Scientist: The residue that stands out on this target is a tryptophan on a surface helix, with lysines just along the chain and more aromatic side chains nearby. The target is a Nuclear transport factor 2 family protein from Bacteroidota, and the stretch modelled may be one domain of it. The binder is a small helical protein.

Target sequence: MKNFLFAIAILFIAQIESEAQTITDSRQIRETVFNYIEGWYSADTARMSKGIHLDLAKRGIVPSRDGKQTGMLKASYKEMMEWTSKKPNQFKDNTVKPNQIRISIIEIGLNVAVVRCKSPEYIDYLHLARLKSEWIILNAIWEPNFKK

Starting binder sequence: MSEEDKERYGSAEFPYAGLHAKMYAETLADKIQESSDPEERRALAEELKEQLKLFFTPEEARELGRKIGDEELKEFIFRFADEAEAQ

Modelled complex:
Amino acid sequence: MKNFLFAIAILFIAQIESEAQTITDSRQIRETVFNYIEGWYSADTARMSKGIHLDLAKRGIVPSRDGKQTGMLKASYKEMMEWTSKKPNQFKDNTVKPNQIRISIIEIGLNVAVVRCKSPEYIDYLHLARLKSEWIILNAIWEPNFKK
Amino acid sequence: MSEEDKERYGSAEFPYAGLHAKMYAETLADKIQESSDPEERRALAEELKEQLKLFFTPEEARELGRKIGDEELKEFIFRFADEAEAQ
């Protein structure tokens, strides 16, 4: 009886700790994705650098100007940092508002996660990794958001 | 461009993907100008040509070309723009 009650108590404690870790992961994942996408719209390289890994692989799949083909746009960490610093701040000029960003966590694994980030100009599908107790974006595949 | 296409892409002026396409093409051009490896330069030039075909008007290509210091690359871009406009 005592060994059975002790085993039950250990299982309850483990369940509580697992639920707390899931909540913490979800919060950290959202923070990272907001740093990425709000960093982009606000031209904030400090936030962008908190969102993306040095080995980022980002690919956009975009219809051609005449609509007859699709092309691919590539970016690494270096390009994202450079382009973020050079673009207009779209929060300041009111062409984008923060409440137009929607983040949906599709799945959280032990050390990887899949997230969809919808914003006025992009639909991003993101792979995050937990590295050194922090969640960070390793891959992005995106297409234009044609619904305004 | 159709009205449906305008709704899909925003304005005809590259409002969303156009900014990324413009910045990517500028990055390719910079990499071409910085490279001393002929094989790398050729591969980058082929990718730049594809980006110009897919995403640039002739005048947008000329705008890029006016920023280029490397004469061979500049001539390539202006020739491409002229050929595209003749169509």

Colleague: That tryptophan is the target's Trp83. Helix 2 of the binder lies against it, with binder Met23 and Tyr24 packing on its ring and Thr27 hydrogen-bonding to it. Nearby, binder His20 meets the target's Trp40, Tyr122 and Trp142. Helix 3 of the binder covers a target strand around Leu73 and the loop at Ser64 and Arg65. One caution covers all of this: the structures and the binding effects we discuss are computed, and none has been measured.

Scientist: Then the starting design is our first template. The first trial is p.Phe14Leu. Phe14 sits in the loop before helix 2 and has no steady contact with the target. What does a smaller greasy side chain do there?

Colleague: It is predicted to be harmless, so the template stays as it is. Leu14 only grazes the target's loop from Ser64 to Gly67. Since Phe14 wasn't gripping the target either, there is probably little to lose.

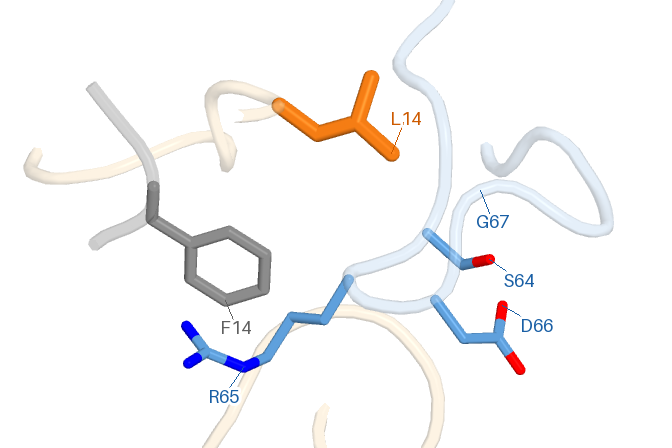
p.Phe14Leu beside the target's Ser64, Arg65, Asp66 and Gly67, with the old side chain in gray, the new one in orange and the target in blue; the old binder is laid onto the new pose. Only one of the repeated predictions is pictured each time, with dashes for its possible hydrogen bonds; only those that persist from model to model count as bonds in the text.

Scientist: The next trial is p.Lys31Tyr, further along helix 2. Lys31 makes a salt bridge with the target's Glu79. Can tyrosine stand in for that charge?

Colleague: Predicted binding is unchanged, and Lys31 stays in the template. Tyr31 forms a hydrogen bond to Glu79 in place of the salt bridge, while the pose shifts and binder Thr27 stops packing on that same glutamate. One polar contact seems to make up for the other.

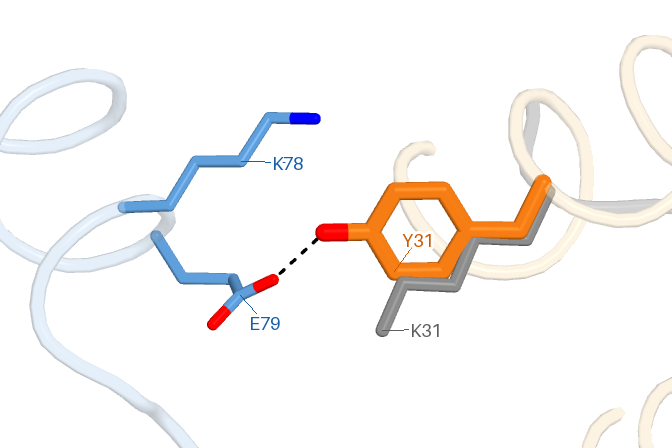
p.Lys31Tyr beside the target's Lys78 and Glu79.

Scientist: Thr27 is one turn back on helix 2. It packs on the target's Glu79 and hydrogen-bonds to Trp83. The mutation is p.Thr27Arg, which brings a long, positively charged side chain to a glutamate.

Colleague: The two versions rank level, so the template keeps Thr27. Arg27 still packs on Glu79 and adds a salt bridge with it, but the hydrogen bond to Trp83 is gone. The new charge pairing may simply offset that loss.

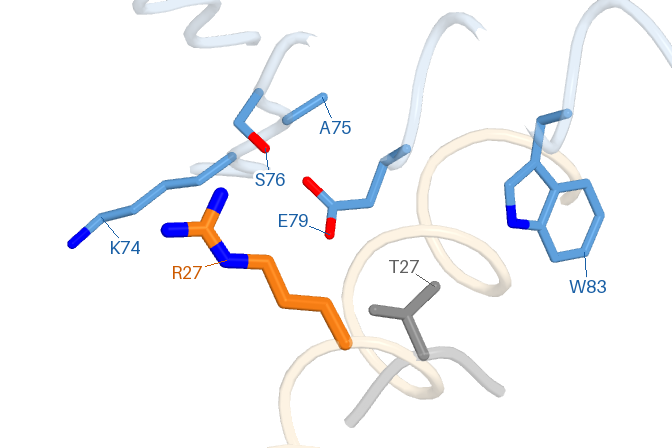
p.Thr27Arg beside the target's Lys74, Ala75, Ser76, Glu79 and Trp83.

Scientist: Now for the residue facing the tryptophan itself. Met23, in the middle of helix 2, packs on the target's Trp83 and Lys87. The trial is p.Met23Phe.

Colleague: This one ranks higher, and Phe23 joins the template. The aromatic ring packs on Trp40 and Lys86 as well as Trp83 and Lys87. The pose also shifts: binder Arg8 now hydrogen-bonds to the backbone of the target's Pro120, and binder Tyr9 moves from Pro63 to Pro144. The likely reason is that a flat aromatic ring suits a surface made of tryptophan rings and the greasy stems of lysines.

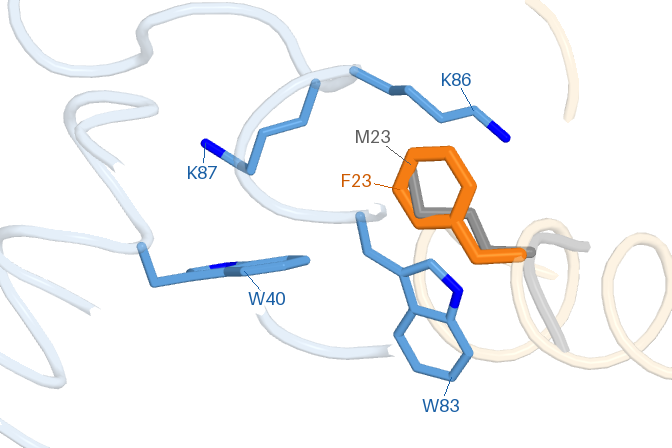
p.Met23Phe beside the target's Trp40, Trp83, Lys86 and Lys87.

Scientist: With Phe23 in place, we move to the end of helix 3. Leu54 packs on the target's Ser64 and Gln69, and its backbone pairs with the backbone of Arg65. The mutation is p.Leu54Gln, similar in length but polar.

Colleague: Predicted affinity is lower, and the template keeps Leu54. Gln54 holds on to Ser64 and to the backbone pairing but no longer packs on Gln69. A polar side chain probably gains less from being buried here than a greasy one does.

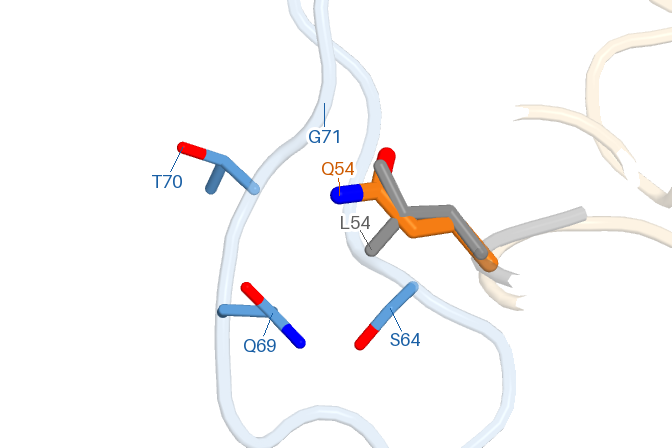
p.Leu54Gln beside the target's Ser64, Gln69, Thr70 and Gly71.

Scientist: Phe56 follows in the loop after helix 3. Its backbone, not its ring, hydrogen-bonds to the target's Arg65. What happens with p.Phe56Val?

Colleague: The mutation is predicted to be harmful, so Phe56 remains. Val56 loses the hydrogen bond and only brushes Arg65. Binder Glu47 picks up a salt bridge with the target's Lys74, which evidently isn't enough to compensate. Perhaps the bulky ring helps hold the loop where its backbone can reach Arg65.

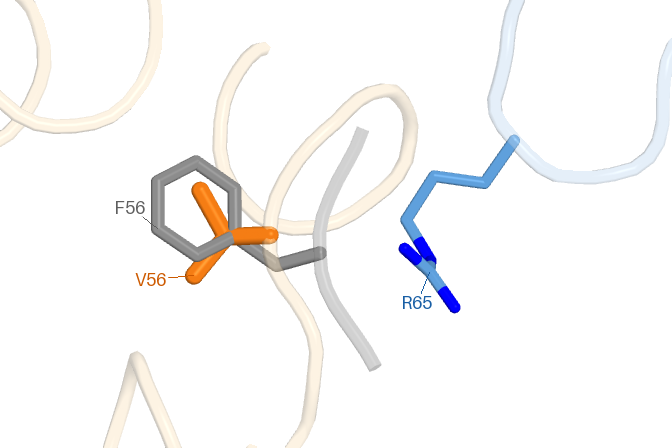
p.Phe56Val beside the target's Arg65.

Scientist: The same position gets another trial, p.Phe56Thr. Threonine is about the size of valine but carries a hydroxyl. Does the polar group matter?

Colleague: It doesn't rescue the position: predicted binding is reduced, and the template is unchanged. The backbone hydrogen bond to Arg65 is lost again, and the pose shifts, costing binder Arg8 its bond to Pro120 and binder Tyr16 its packing on Arg65. Valine and threonine are both much smaller than phenylalanine, so missing bulk is the simplest shared explanation.

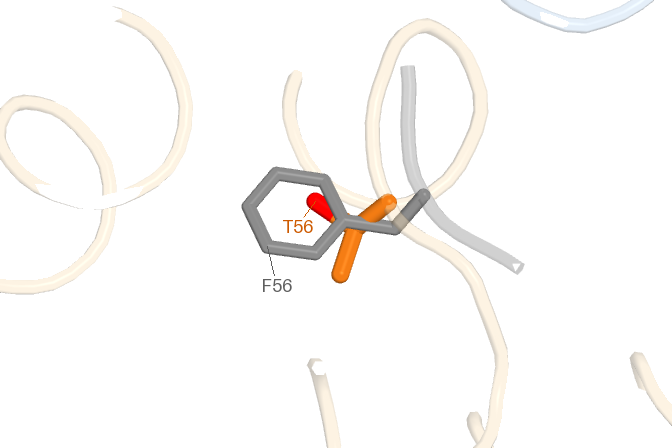
p.Phe56Thr in the loop after helix 3, where no target residue is close enough to be drawn.

Scientist: Phe55, the last of these neighbors, sits at the end of helix 3 and packs on the target's Val62, Ser64, Gly71 and Leu73. The trial is p.Phe55Leu, which stays greasy but gives up the ring.

Colleague: Predicted binding is unchanged, and Phe55 stays. Leu55 keeps Val62 and Leu73 but lets go of Ser64 and Gly71. The pose shifts too, and the contacts of binder Met1, Arg8 and Tyr9 near the edge disappear. Keeping a greasy side chain against the valine and leucine may be what matters most.

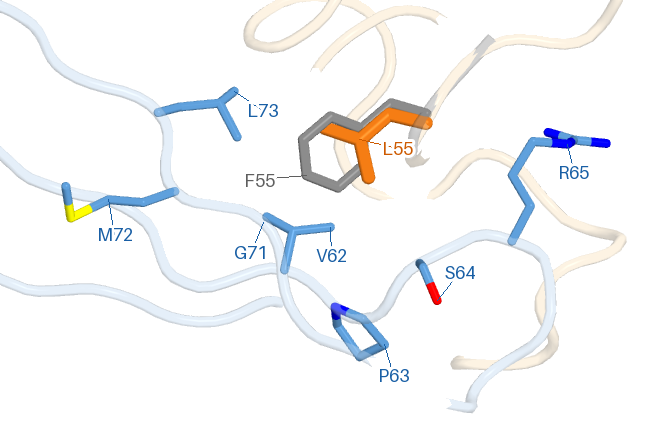
p.Phe55Leu beside the target's Val62, Pro63, Ser64, Arg65, Gly71, Met72 and Leu73.

Scientist: Back to Leu54, which packs on the target's Ser64 and Gln69 and pairs backbone to backbone with Arg65. This time the mutation is p.Leu54Val, greasy but shorter.

Colleague: It ranks lower, and leucine is kept. Val54 still packs on both Ser64 and Gln69, yet the backbone pairing with Arg65 is gone. The pose shifts, with binder Glu60 gaining a salt bridge to Arg65 while Arg8 and Tyr9 lose their contacts. Glutamine is greasy enough for neither role and valine is shorter, so the position probably needs leucine's length and greasiness together.

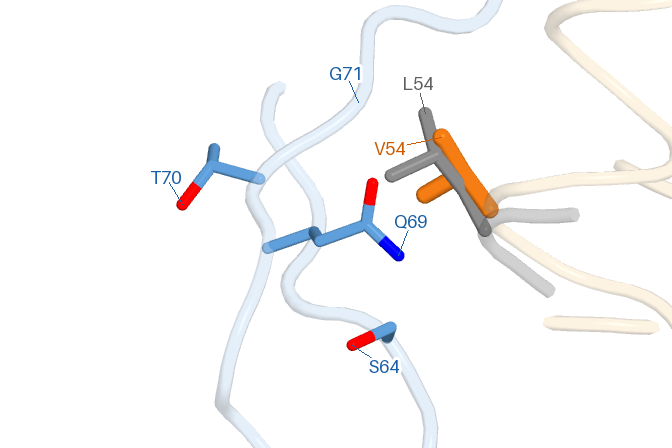
p.Leu54Val beside the target's Ser64, Gln69, Thr70 and Gly71.

Scientist: At the other end of the binder, Tyr9 in helix 1 packs on the target's Pro144 in the current template. The trial is p.Tyr9Leu.

Colleague: The predictions call it harmless, and the template keeps Tyr9. Leu9 has no steady contact with the target, and binder Tyr16 also stops packing on Arg65. The tyrosine's hold on a single proline at the edge is probably worth little.

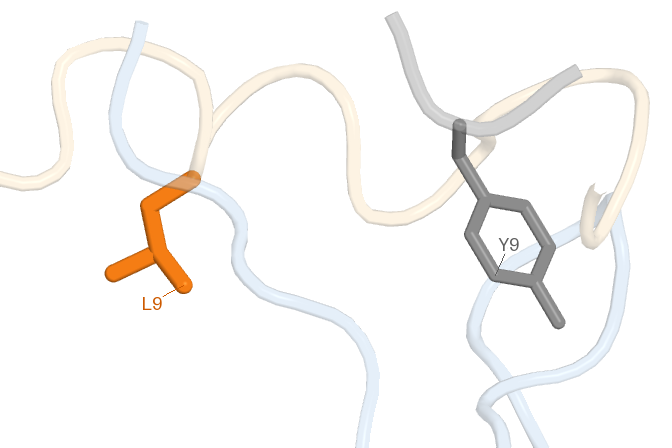
p.Tyr9Leu in helix 1, with the old binder laid onto the new pose and no target residue close enough to be drawn.

Scientist: Position 23 again. Phe23 packs on the target's Trp40, Trp83, Lys86 and Lys87. With two lysines there, a negative charge looks plausible on paper, so what does p.Phe23Glu do?

Colleague: Predicted affinity is much lower, and Phe23 stays. Glu23 packs only on Trp83 and forms no salt bridge with either lysine. The pose shifts, and binder Arg8 pairs with the target's Glu143 instead of Pro120. It seems that attraction to the lysines can't replace a broad greasy contact with the tryptophans.

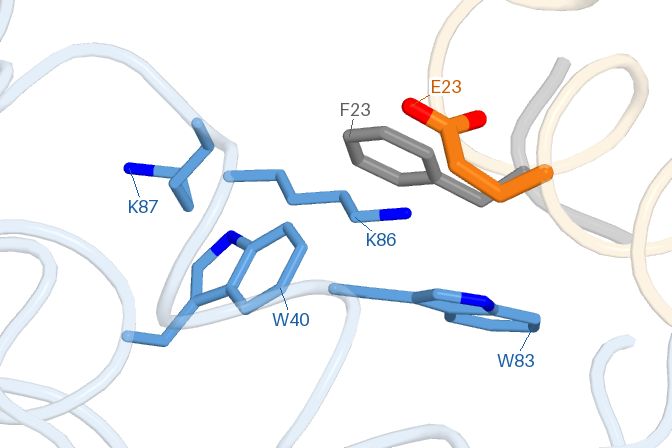
p.Phe23Glu beside the target's Trp40, Trp83, Lys86 and Lys87.

Scientist: Gln51, midway along helix 3, uses its side chain to hydrogen-bond to the backbone of the target's Met72. The mutation is p.Gln51Asn, with the same chemical group on a shorter arm.

Colleague: No real change in rank, so glutamine stays. Asn51 loses the hydrogen bond and just grazes Leu73, while binder Glu47 gains a salt bridge with Lys74. That new pairing may cover the loss.

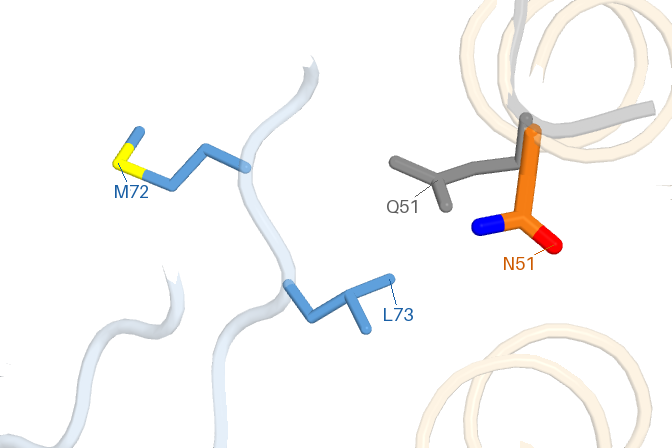
p.Gln51Asn beside the target's Met72 and Leu73.

Scientist: Glu47 is one turn earlier in helix 3, and in the current template it scarcely reaches the target's Lys74. The trial is p.Glu47Pro.

Colleague: This mutation is predicted to be harmful, and Glu47 is retained. Pro47 makes no steady contact, the pose shifts, and the edge contacts of binder Met1, Arg8 and Tyr9 vanish. With so little contact lost at position 47 itself, the likelier cause is that proline disrupts the middle of a helix.

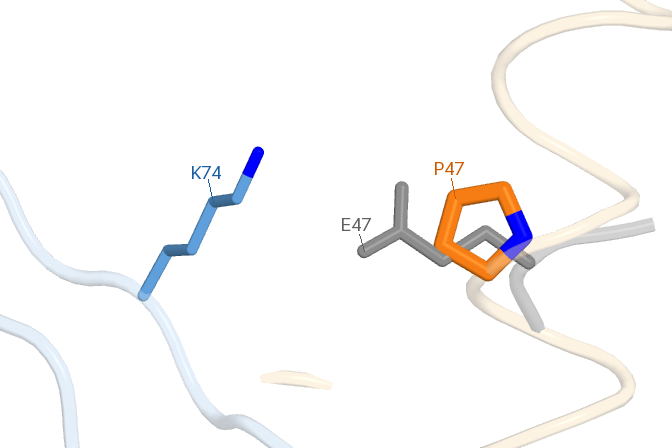
p.Glu47Pro beside the target's Lys74.

Scientist: Arg8 in helix 1 hydrogen-bonds through its side chain to the backbone of the target's Pro120. What does p.Arg8Ala do by removing nearly all of that side chain?

Colleague: Predicted binding is unchanged, and the template keeps Arg8. Ala8 hardly meets the target, coming near only Lys148, and binder Tyr16 loses its packing on Arg65. A lone hydrogen bond at the edge, probably open to water, may add little.

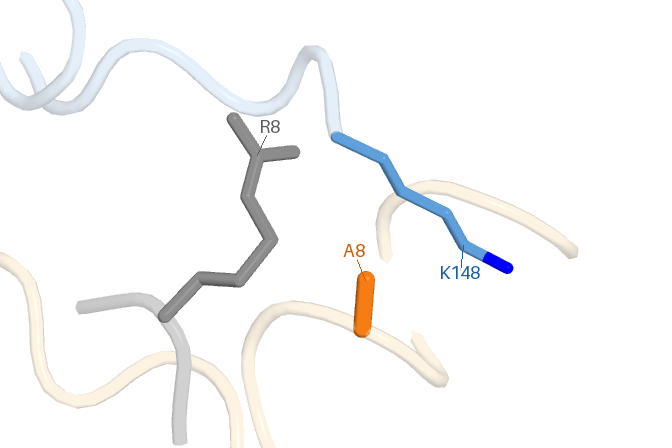
p.Arg8Ala beside the target's Lys148, with the old binder laid onto the new pose.

Scientist: His20 is near the start of helix 2. It packs on the target's Trp40, Trp83, Tyr122 and Trp142, and hydrogen-bonds to Lys58 and Tyr122. The mutation is p.His20Pro.

Colleague: It ranks higher, and the template now carries Pro20 along with Phe23. Pro20 still packs on Trp40, Tyr122 and Trp142, but Trp83 and both hydrogen bonds are lost from this position. The pose shifts: binder Glu47 pairs with Lys74 and Glu60 with Arg65, while Arg8 lets go of Pro120. The contacts don't settle why this is better. One possibility is that proline, which is tolerated at the start of a helix, makes the binder more rigid there.

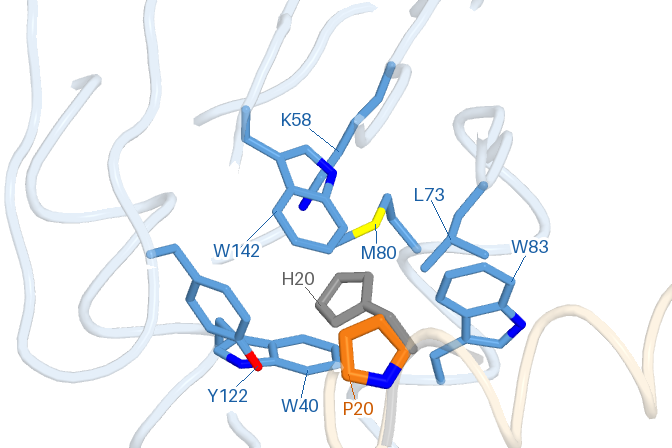
p.His20Pro beside the target's Trp40, Lys58, Leu73, Met80, Trp83, Tyr122 and Trp142.

Scientist: With Pro20 in place, position 23 gets p.Phe23Ile. Phe23 still packs on the target's Trp40, Trp83, Lys86 and Lys87. Is any greasy side chain good enough?

Colleague: No, predicted binding is greatly reduced, and Phe23 stays. Ile23 packs on Trp83 alone. The pose shifts, and the salt bridge between binder Glu26 and the target's Lys86 breaks. Isoleucine is greasy but has no flat ring, so the aromatic face probably matters.

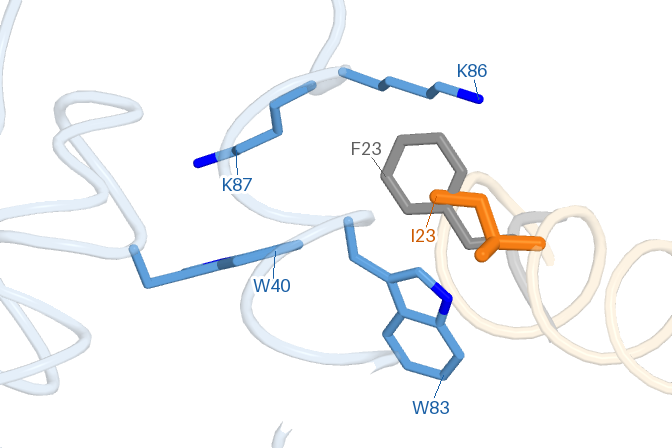
p.Phe23Ile beside the target's Trp40, Trp83, Lys86 and Lys87.

Scientist: Gln51 also comes up again, still hydrogen-bonded to the backbone of the target's Met72. The mutation is p.Gln51Phe.

Colleague: Predicted affinity is lower, and the template keeps glutamine. Phe51 packs on Leu73, but binder Ala21 and Phe55 both lose their own packing on that leucine. Asparagine also gives up the hydrogen bond without harm, so the big ring crowding its neighbors is the likelier problem.

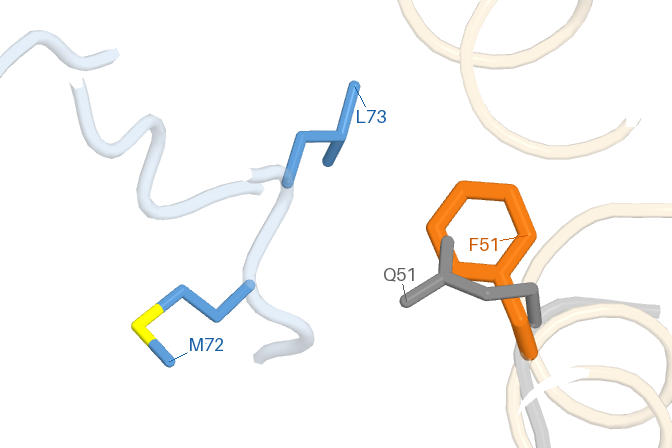
p.Gln51Phe beside the target's Met72 and Leu73.

Scientist: In the Pro20 template, Arg8 has no steady contact with the target. The trial is p.Arg8Lys, which keeps the positive charge.

Colleague: It is predicted to be neutral, and Arg8 stays. Lys8 only skims the target's Pro88. Swapping one positive, unengaged side chain for another probably changes little.

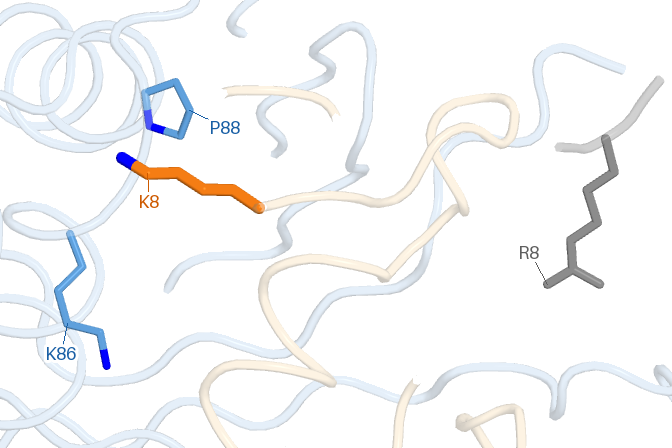
p.Arg8Lys beside the target's Lys86 and Pro88, with the old binder laid onto the new pose.

Scientist: So which design comes out on top?

Colleague: The template as it now stands: the starting design with p.His20Pro + p.Met23Phe. It ranks far higher than the start, and its modelled pose is a confident one.

Best design sequence: MSEEDKERYGSAEFPYAGLPAKFYAETLADKIQESSDPEERRALAEELKEQLKLFFTPEEARELGRKIGDEELKEFIFRFADEAEAQ

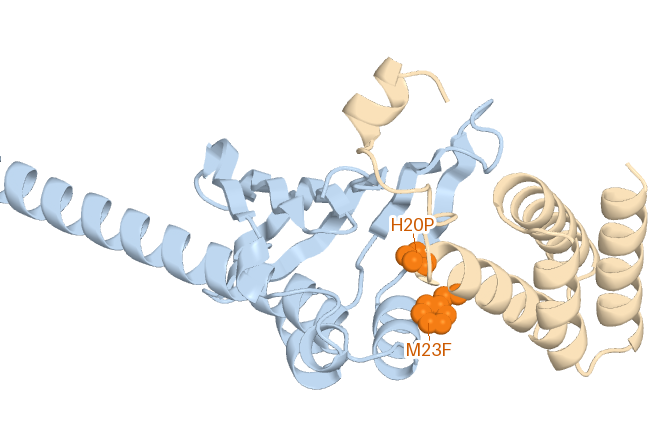
The whole final complex, with the target in pale blue, the binder in pale orange and the side chains that differ from the start as orange spheres.

Scientist: What does this target want from a binder, then?

Colleague: Above all, the predictions favor a phenylalanine at binder position 23, against the target's Trp40, Trp83, Lys86 and Lys87. Methionine ranks below it, and glutamate and isoleucine fall far behind, so neither charge nor greasiness alone is enough. At position 20, beside Trp40, Tyr122 and Trp142, proline is favored over histidine, though that rests on a single comparison and the reason is uncertain.

Scientist: And helix 3?

Colleague: Keep leucine at 54, by the target's Ser64, Arg65 and Gln69, since both glutamine and valine are predicted to weaken binding. Keep phenylalanine at 56, where smaller side chains lose the backbone bond to Arg65. Position 55 wants a greasy side chain against Val62 and Leu73, and leucine serves about as well as phenylalanine. At 51, a modest polar side chain is fine, but a bulky ring is not.

Scientist: What should be avoided, and where is there freedom?

Colleague: Avoid proline in the middle of helix 3, as position 47 shows. Positions 8, 9, 14, 27 and 31 tolerate the changes tried, so they look like places to adjust other properties, with one limit: most of those trials predate Pro20, and they would need repeating in the final design.